Engineer: The target is the enamine deaminase RidA from Emticicia: MITVQVSGSLQPAGHYAHAVVSNGLVFTSGILPIKIKTSEKLPVESGIEEQAAVVFDNLKQILAEAGSDATKVVKTTVYITDGNHWGVVNQLYATFFGNHKPARSIIPVKELHFGYQIELEAVAEL

The starting design is an 83-residue minibinder: NRLEKRRRYLEEAVEIAKDLRSEKRQSGNYEGEMNARIALFLLYLRLGEVEKARIEYAALPEEYRREAEELARQYPDAYRAFQ

The predicted pose of the binder on its target:
Amino acid sequence: MITVQVSGSLQPAGHYAHAVVSNGLVFTSGILPIKIKTSEKLPVESGIEEQAAVVFDNLKQILAEAGSDATKVVKTTVYITDGNHWGVVNQLYATFFGNHKPARSIIPVKELHFGYQIELEAVAEL
Amino acid sequence: NRLEKRRRYLEEAVEIAKDLRSEKRQSGNYEGEMNARIALFLLYLRLGEVEKARIEYAALPEEYRREAEELARQYPDAYRAFQ
């Protein structure tokens, strides 16, 4: 089992890794709109497009650090706090994955940490 | 101030989407490239960059244009200015 931290990033504030690699699979932590390299938190009043763009950019960096990429993602779970955001989230999701279609759940939740509107976790192959 | 921060984060989202467009084009991932152009279209509408929005929209085939138009309804003032 290998813990993954994006090179040049600050230690996560909580008791978690960016991802864990085990048995040929990458398991990411929940990814929030907090820039993975700098730990800069987007303001909660930022729009869903800005938040989702950061979340997917973070996912890209975590996968690359683990030795994987978007084409190897097998499962995603996307948490959203507003059903009206479905279309924009789905569009950025489709942009990120392109022709690749991971198994996906999009789950409406009441609230997310820090008041964010989107969080994502993923499982990928190496 | 908040307006400058909001615009900065929108511009960063544009750069992320442009990088994805380039990656998908270079890898022959047609679906990914077209979706990246929709993302850029919507972001440019939000930024008031009408000419850049037109460029991305013009590059879309009909089925992707329909999707772009549906999503653009979430920004009716910007979409009206584009039309």

Where does it sit?

Analyst: Binder helix 1 runs from the target loop containing Lys35 and Glu40, past target Glu50, toward target Phe96. The following binder loop and helix 2 cover target Gln91 to Asn99, and helix 4 lies near target Gly87. All structures and effects here come from computed predictions, with nothing measured in a lab.

Engineer: The first mutant combines Arg2Met and Arg8Met in helix 1 with Glu31Lys in helix 2. Arg2 grazes target Glu45, Arg8 pairs with target Glu40, and Glu31 rests against target Gly98 and Asn99. Does this strengthen the binder's hold?

Analyst: No, predicted binding gets weaker, with no reliable pose. Losing the Arg8 salt bridge or reversing the charge at 31 could be responsible.

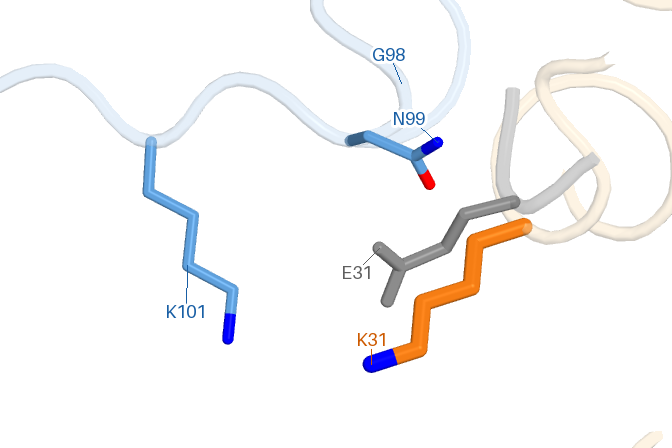
Glu31Lys near target Gly98, Asn99 and Lys101, with the old side chain gray, the new one orange and target residues blue. Only one of the repeated predictions is pictured each time, with dashes for its possible hydrogen bonds; the discussion ignores those that don't recur across predictions.

Engineer: Binder Tyr9 hydrogen-bonds to target Glu40, while in helix 2 Ala39 brushes target Thr95 and Arg46 bridges target Glu49 and Glu50. Would you expect Tyr9Phe, Ala39Ile and Arg46Ala to help?

Analyst: No, they should hinder engagement. The placement becomes uncertain, perhaps because two target acids lose a positive partner.

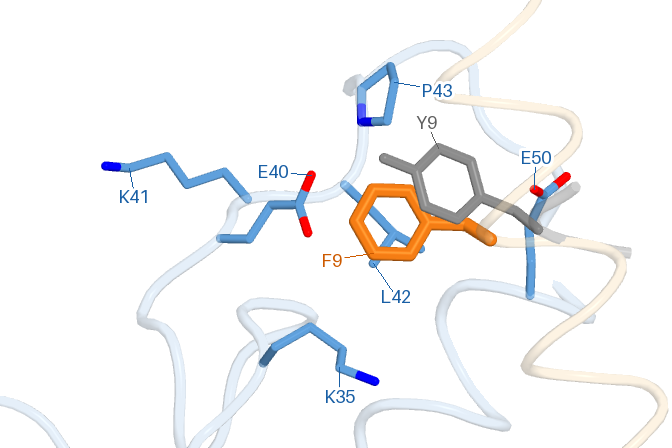
Tyr9Phe beside target Glu40, Leu42 and Pro43.

Engineer: Binder Glu31 and Gly32 both face target Gly98 and Asn99, the glycine only just touching. Are Glu31Ser and Gly32Asn harmful or helpful?

Analyst: Harmful, apparently, and no convincing complex is predicted. Asparagine may crowd a close approach, though the mutations cannot be separated.

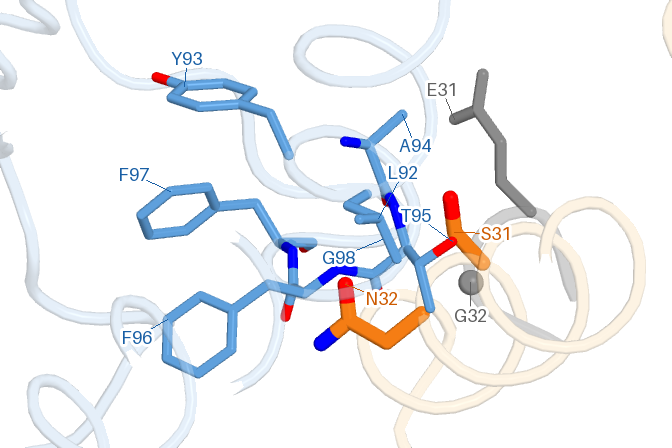
Glu31Ser and Gly32Asn overlaid on the earlier pose, near target Thr95 and Gly98.

Engineer: Binder loop residue Gly28 has no steady contact, while Glu31 lies against target Gly98 and Asn99. Do Gly28Ser and Glu31Lys undermine the working design?

Analyst: Yes, in the prediction, and the pose is unsettled. Both mutants carrying Lys31 fare worse, suggesting that positive charge is unwelcome near target Lys101.

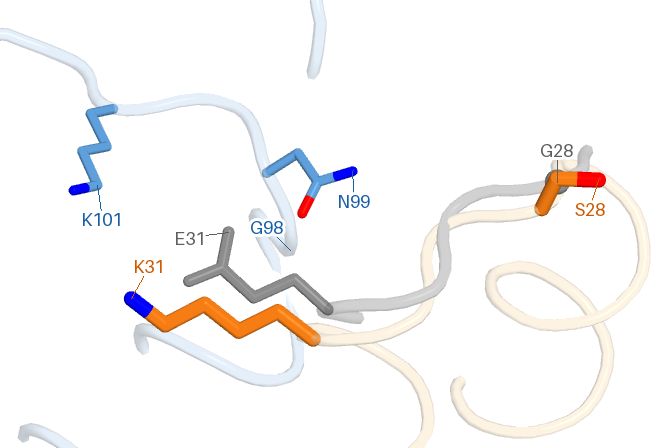
Gly28Ser and Glu31Lys near target Gly98, Asn99 and Lys101.

Engineer: Leu10 in helix 1 leans on target Glu50. Would Leu10Ala bind any differently?

Analyst: Essentially no differently, as modelled. Alanine still touches Glu50, and binder Ala13 joins it, so the longer side chain seems dispensable. The starting design stays.

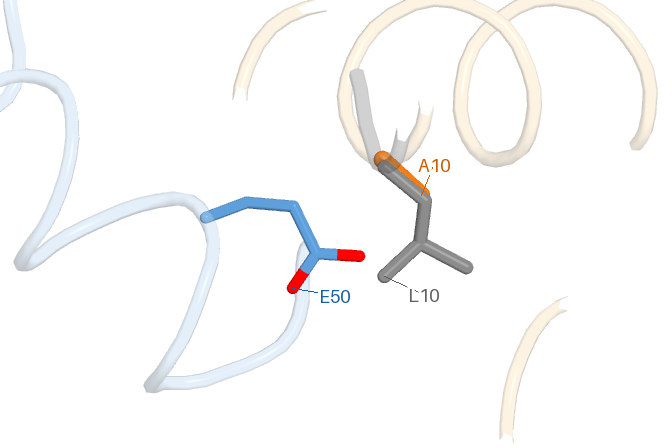
Leu10Ala beside target Glu50.

Engineer: Binder loop residue Asn29 touches target Gly98 and hydrogen-bonds to target Asn99. Does Asn29Asp strengthen the hold?

Analyst: Yes, predicted binding strengthens greatly, and this becomes the working design. Aspartate keeps those contacts, and binder Glu31 gains a salt bridge to target Lys101. Adding negative charge without changing shape probably suits this lysine-bearing target loop.

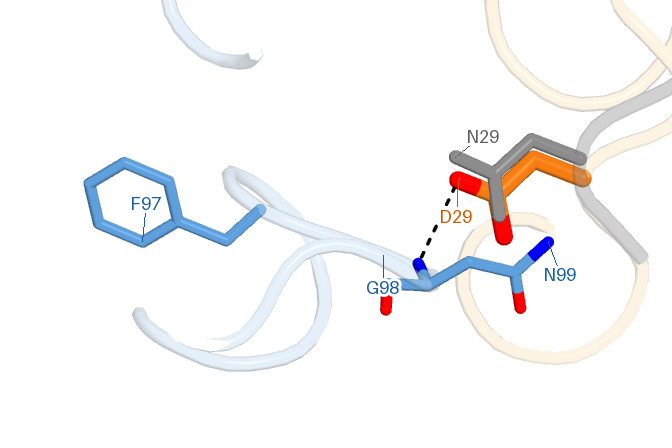
Asn29Asp beside target Phe97, Gly98 and Asn99.

Engineer: Besides bonding to target Glu40, binder Tyr9 lies against target Leu42, Pro43 and Glu50. Would you expect Tyr9Arg to help?

Analyst: No, it should hinder engagement severely, leaving no dependable pose. Despite the nearby acids, flexible arginine probably cannot replace a ring against leucine and proline.

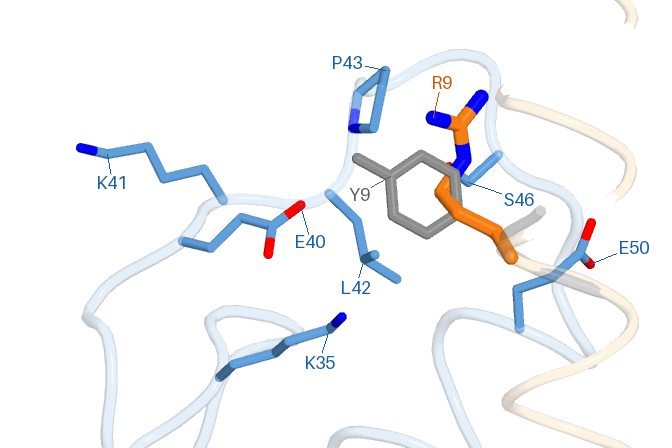
Tyr9Arg among target Glu40, Leu42, Pro43 and Glu50.

Engineer: Binder Arg8 pairs with target Glu40, Lys24 bonds to the backbone of target Phe96, and Ala36 bonds through its own backbone to target Thr95. Are Arg8Lys, Lys24Leu and Ala36Gln harmful or helpful?

Analyst: Very harmful, the prediction suggests, with no clear placement. Leucine cannot make the side-chain hydrogen bond, and glutamine may not fit at 36.

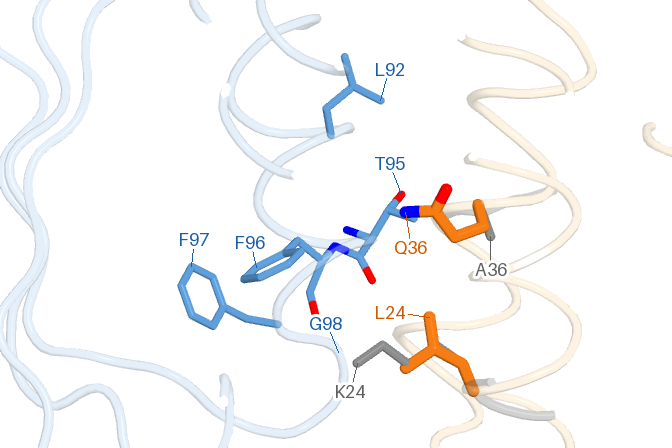
Lys24Leu and Ala36Gln overlaid on the earlier pose, near target Thr95 and Phe96.

Engineer: Ala39 in helix 2 only skims target Gln91, Leu92 and Thr95. Does Ala39Ser undermine the working design?

Analyst: No, it is predicted to build on it, and is carried forward. Ser39 hydrogen-bonds to Thr95, apparently supplying a polar partner with little extra bulk.

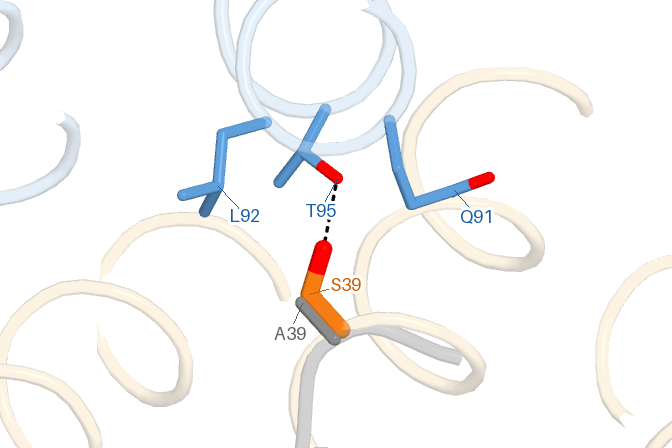
Ala39Ser beside target Gln91, Leu92 and Thr95.

Engineer: Binder Asp29 bonds to target Asn99, the Ala36 backbone bonds to target Thr95, and Ile38 touches target Gln91. Would Asp29Leu, Ala36Met and Ile38Leu change binding?

Analyst: Yes, it is expected to be far weaker, and the pose is unreliable. Leucine removes the charge and hydrogen bonding at 29, while methionine may crowd 36.

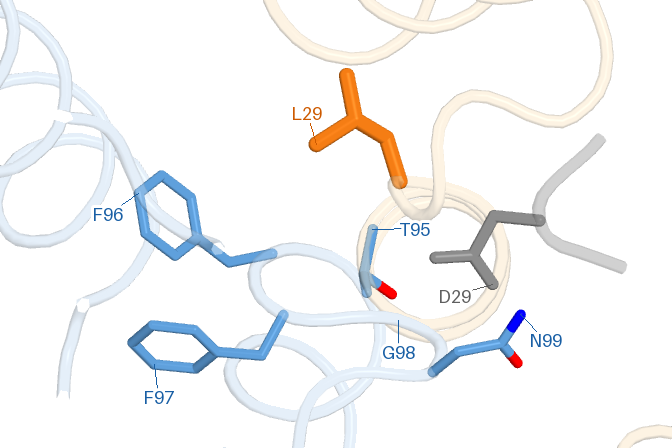
Asp29Leu overlaid on the earlier pose, near target Gly98 and Asn99.

Engineer: Binder Tyr9 covers target Leu42 and Pro43, Ala36 meets target Thr95, and Glu67 in helix 4 grazes target Gln91. Do Tyr9Asn, Ala36Ser and Glu67Asn strengthen the hold?

Analyst: No, predicted binding gets much weaker, without a settled pose. Losing the ring is a plausible cause, as with Tyr9Arg, though the other mutations may contribute.

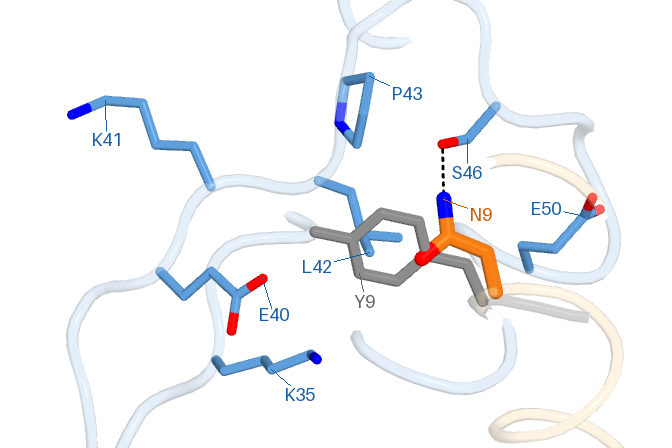
Tyr9Asn among target Glu40, Leu42 and Pro43.

Engineer: In helix 1, Lys18 has no steady contact, Leu20 touches target Thr95 and Phe96, and Lys24 bonds to the Phe96 backbone. Would you expect Lys18Arg, Leu20Phe and Lys24His to help?

Analyst: Yes, they should help greatly, and all three enter the working design. Phe20 additionally reaches target Phe56, His24 bonds to the Thr95 backbone, and Arg18 makes no steady contact. Fuller aromatic packing or the shifted hydrogen bond could explain it, but neither is isolated.

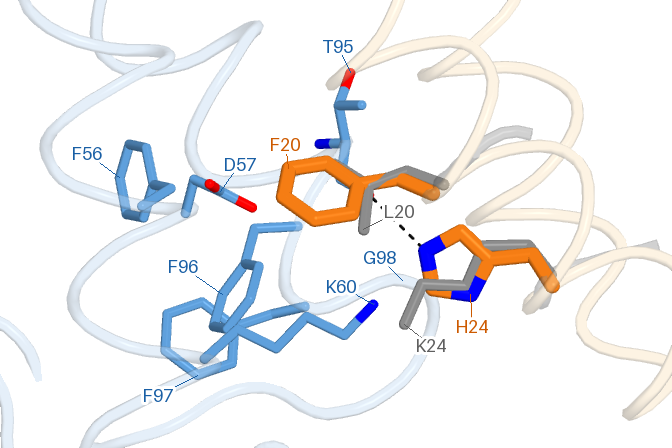
Leu20Phe and Lys24His near target Phe56, Thr95 and Phe96.

Engineer: Binder Tyr9 bonds to target Glu40, and Phe20 touches target Phe56, Thr95 and Phe96. Are Tyr9Phe and Phe20Leu harmful or helpful?

Analyst: Neither, by the prediction, so the working design stays. Phe9 loses the hydrogen bond but still covers target Leu42 and Pro43, and Leu20 gives up Phe56. The ring at 9 seems to matter more than its hydroxyl, and Phe20 alone may not explain the preceding gain.

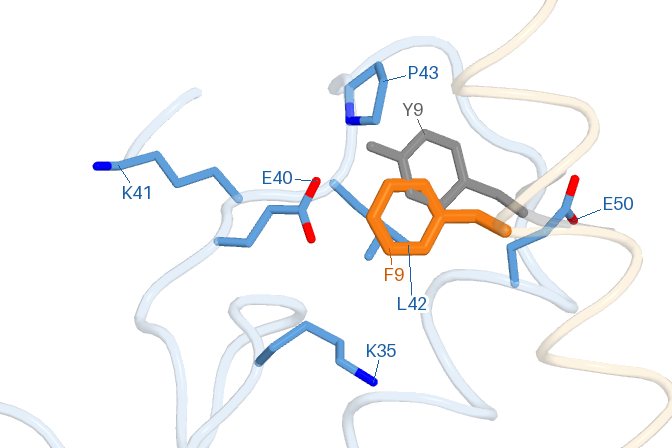
Tyr9Phe near target Lys35, Glu40, Leu42 and Pro43.

Engineer: Glu12 in helix 1 forms a salt bridge with target Lys35. Does Glu12Asp undermine the working design?

Analyst: No, it keeps pace in the prediction, though it is not adopted. The bridge survives, so either acid seems long enough.

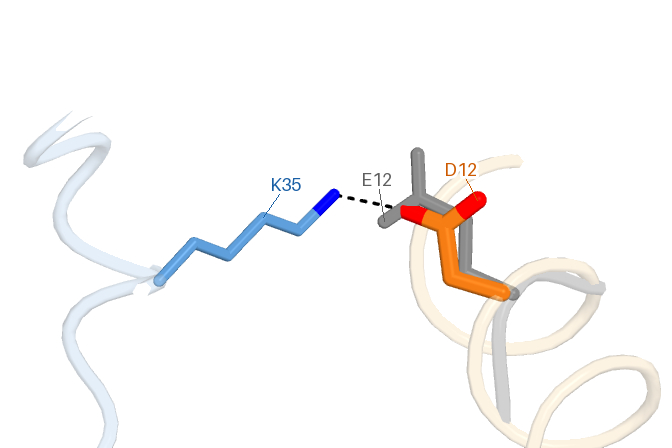
Glu12Asp beside target Lys35.

Engineer: Binder Leu10 touches target Glu50, Phe20 sits against target Phe56 and Phe96, and Ala36 now just brushes target Thr95. Would Leu10Asn, Phe20Gln and Ala36Tyr change binding?

Analyst: Yes, computed binding is far weaker, with no trustworthy pose. Glutamine probably suits the aromatic patch poorly, and tyrosine may be too large at 36.

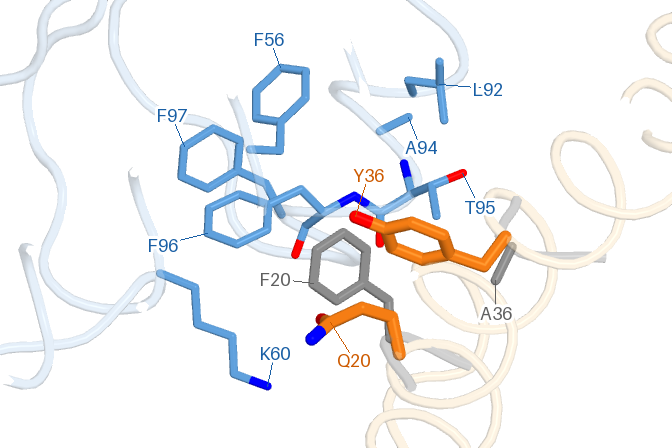
Phe20Gln and Ala36Tyr overlaid on the earlier pose, near target Phe56, Thr95 and Phe96.

Engineer: Binder Arg8 pairs with target Glu40, Gly32 skims target Gly98, and Ser39 bonds to target Thr95. Do Arg8Ser, Gly32Thr and Ser39Gln strengthen the hold?

Analyst: No, predicted binding drops sharply. Ser8 loses the salt bridge, and Gln39 trades the hydrogen bond for contact with target Leu92. Thr32 presses on Gly98, possibly displacing binder Asp29, which loses its bond to the backbone of target Asn99.

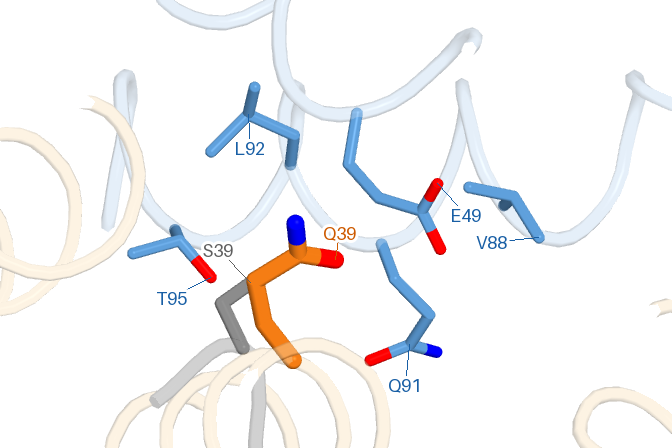
Ser39Gln near target Gln91, Leu92 and Thr95.

Engineer: Leu45 in helix 2 has no steady contact, and Gln74 in helix 4 grazes target Asn84 and Val88. Would you expect Leu45Ile and Gln74Phe to help?

Analyst: Yes, they should help, and both are kept. Phe74 settles against target Asn84, His85 and Val88, while Ile45 stays off the interface. The ring's broader surface is the likelier cause, although the mutations come together.

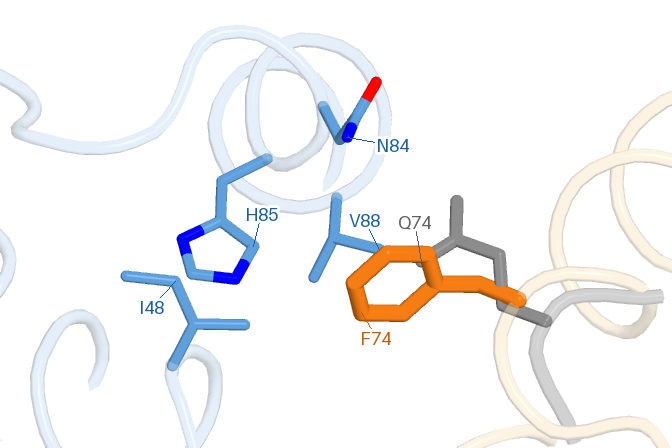
Gln74Phe beside target Asn84, His85 and Val88.

Engineer: Binder Phe74 covers that patch, and His24 bonds to the backbone of target Thr95. Do His24Leu and Phe74Asn undermine the working design?

Analyst: Yes, as modelled. Leu24 touches Thr95 without the hydrogen bond, Asn74 hardly reaches the patch, and binder Glu31 loses its bridge to target Lys101. Any of these could contribute.

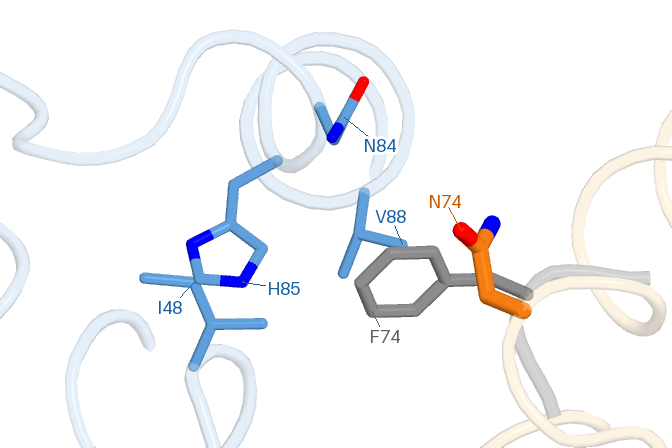
Phe74Asn beside target Asn84, His85 and Val88.

Engineer: Binder Phe20 contacts target Phe56, Thr95 and Phe96, and Leu43 in helix 2 rests on target Glu49. Would Phe20Asn and Leu43Gly change binding?

Analyst: Yes, it is predicted to weaken. Asn20 keeps only Thr95, and Gly43 has no steady contact. Lost packing is the likely reason, and glycine may also loosen the helix.

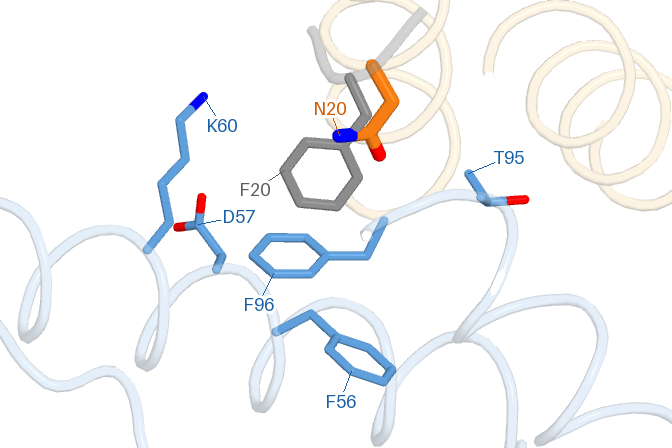
Phe20Asn near target Phe56, Thr95 and Phe96.

Engineer: Which design is best overall?

Analyst: The one carrying Lys18Arg, Leu20Phe, Lys24His, Asn29Asp, Ala39Ser, Leu45Ile and Gln74Phe. Its interface is confidently modelled, and predicted binding is far better than at the start. Its sequence is: NRLEKRRRYLEEAVEIARDFRSEHRQSGDYEGEMNARISLFLLYIRLGEVEKARIEYAALPEEYRREAEELARFYPDAYRAFQ

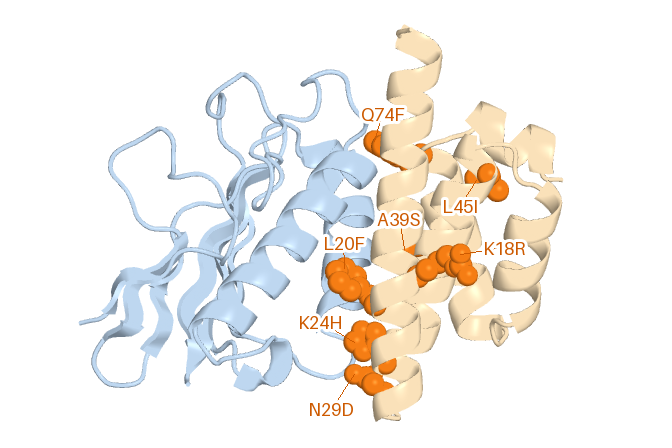
The final complex, with the target pale blue, the binder pale orange and side chains that differ from the start as orange spheres.

Engineer: What does this target want from a binder?

Analyst: The predictions most clearly favor aspartate at binder position 29, facing target Asn99, and serine at 39, bonding to target Thr95. They also favor an aromatic ring at 9 over target Leu42 and Pro43.

With less certainty, combined mutations point to phenylalanine or leucine at 20 against target Phe96, histidine at 24 for a bond to the target backbone, and phenylalanine at 74 against target His85 and Val88. The favored design also matches charges: binder Arg8 and Arg46 meet target acids, while acids at 12 and 31 meet target lysines.

The predictions argue against polar replacements at 9 and 20, lysine at 31, and added bulk at 32, 36 or beyond serine at 39. Of those warnings, only arginine at 9 rests on a single mutation.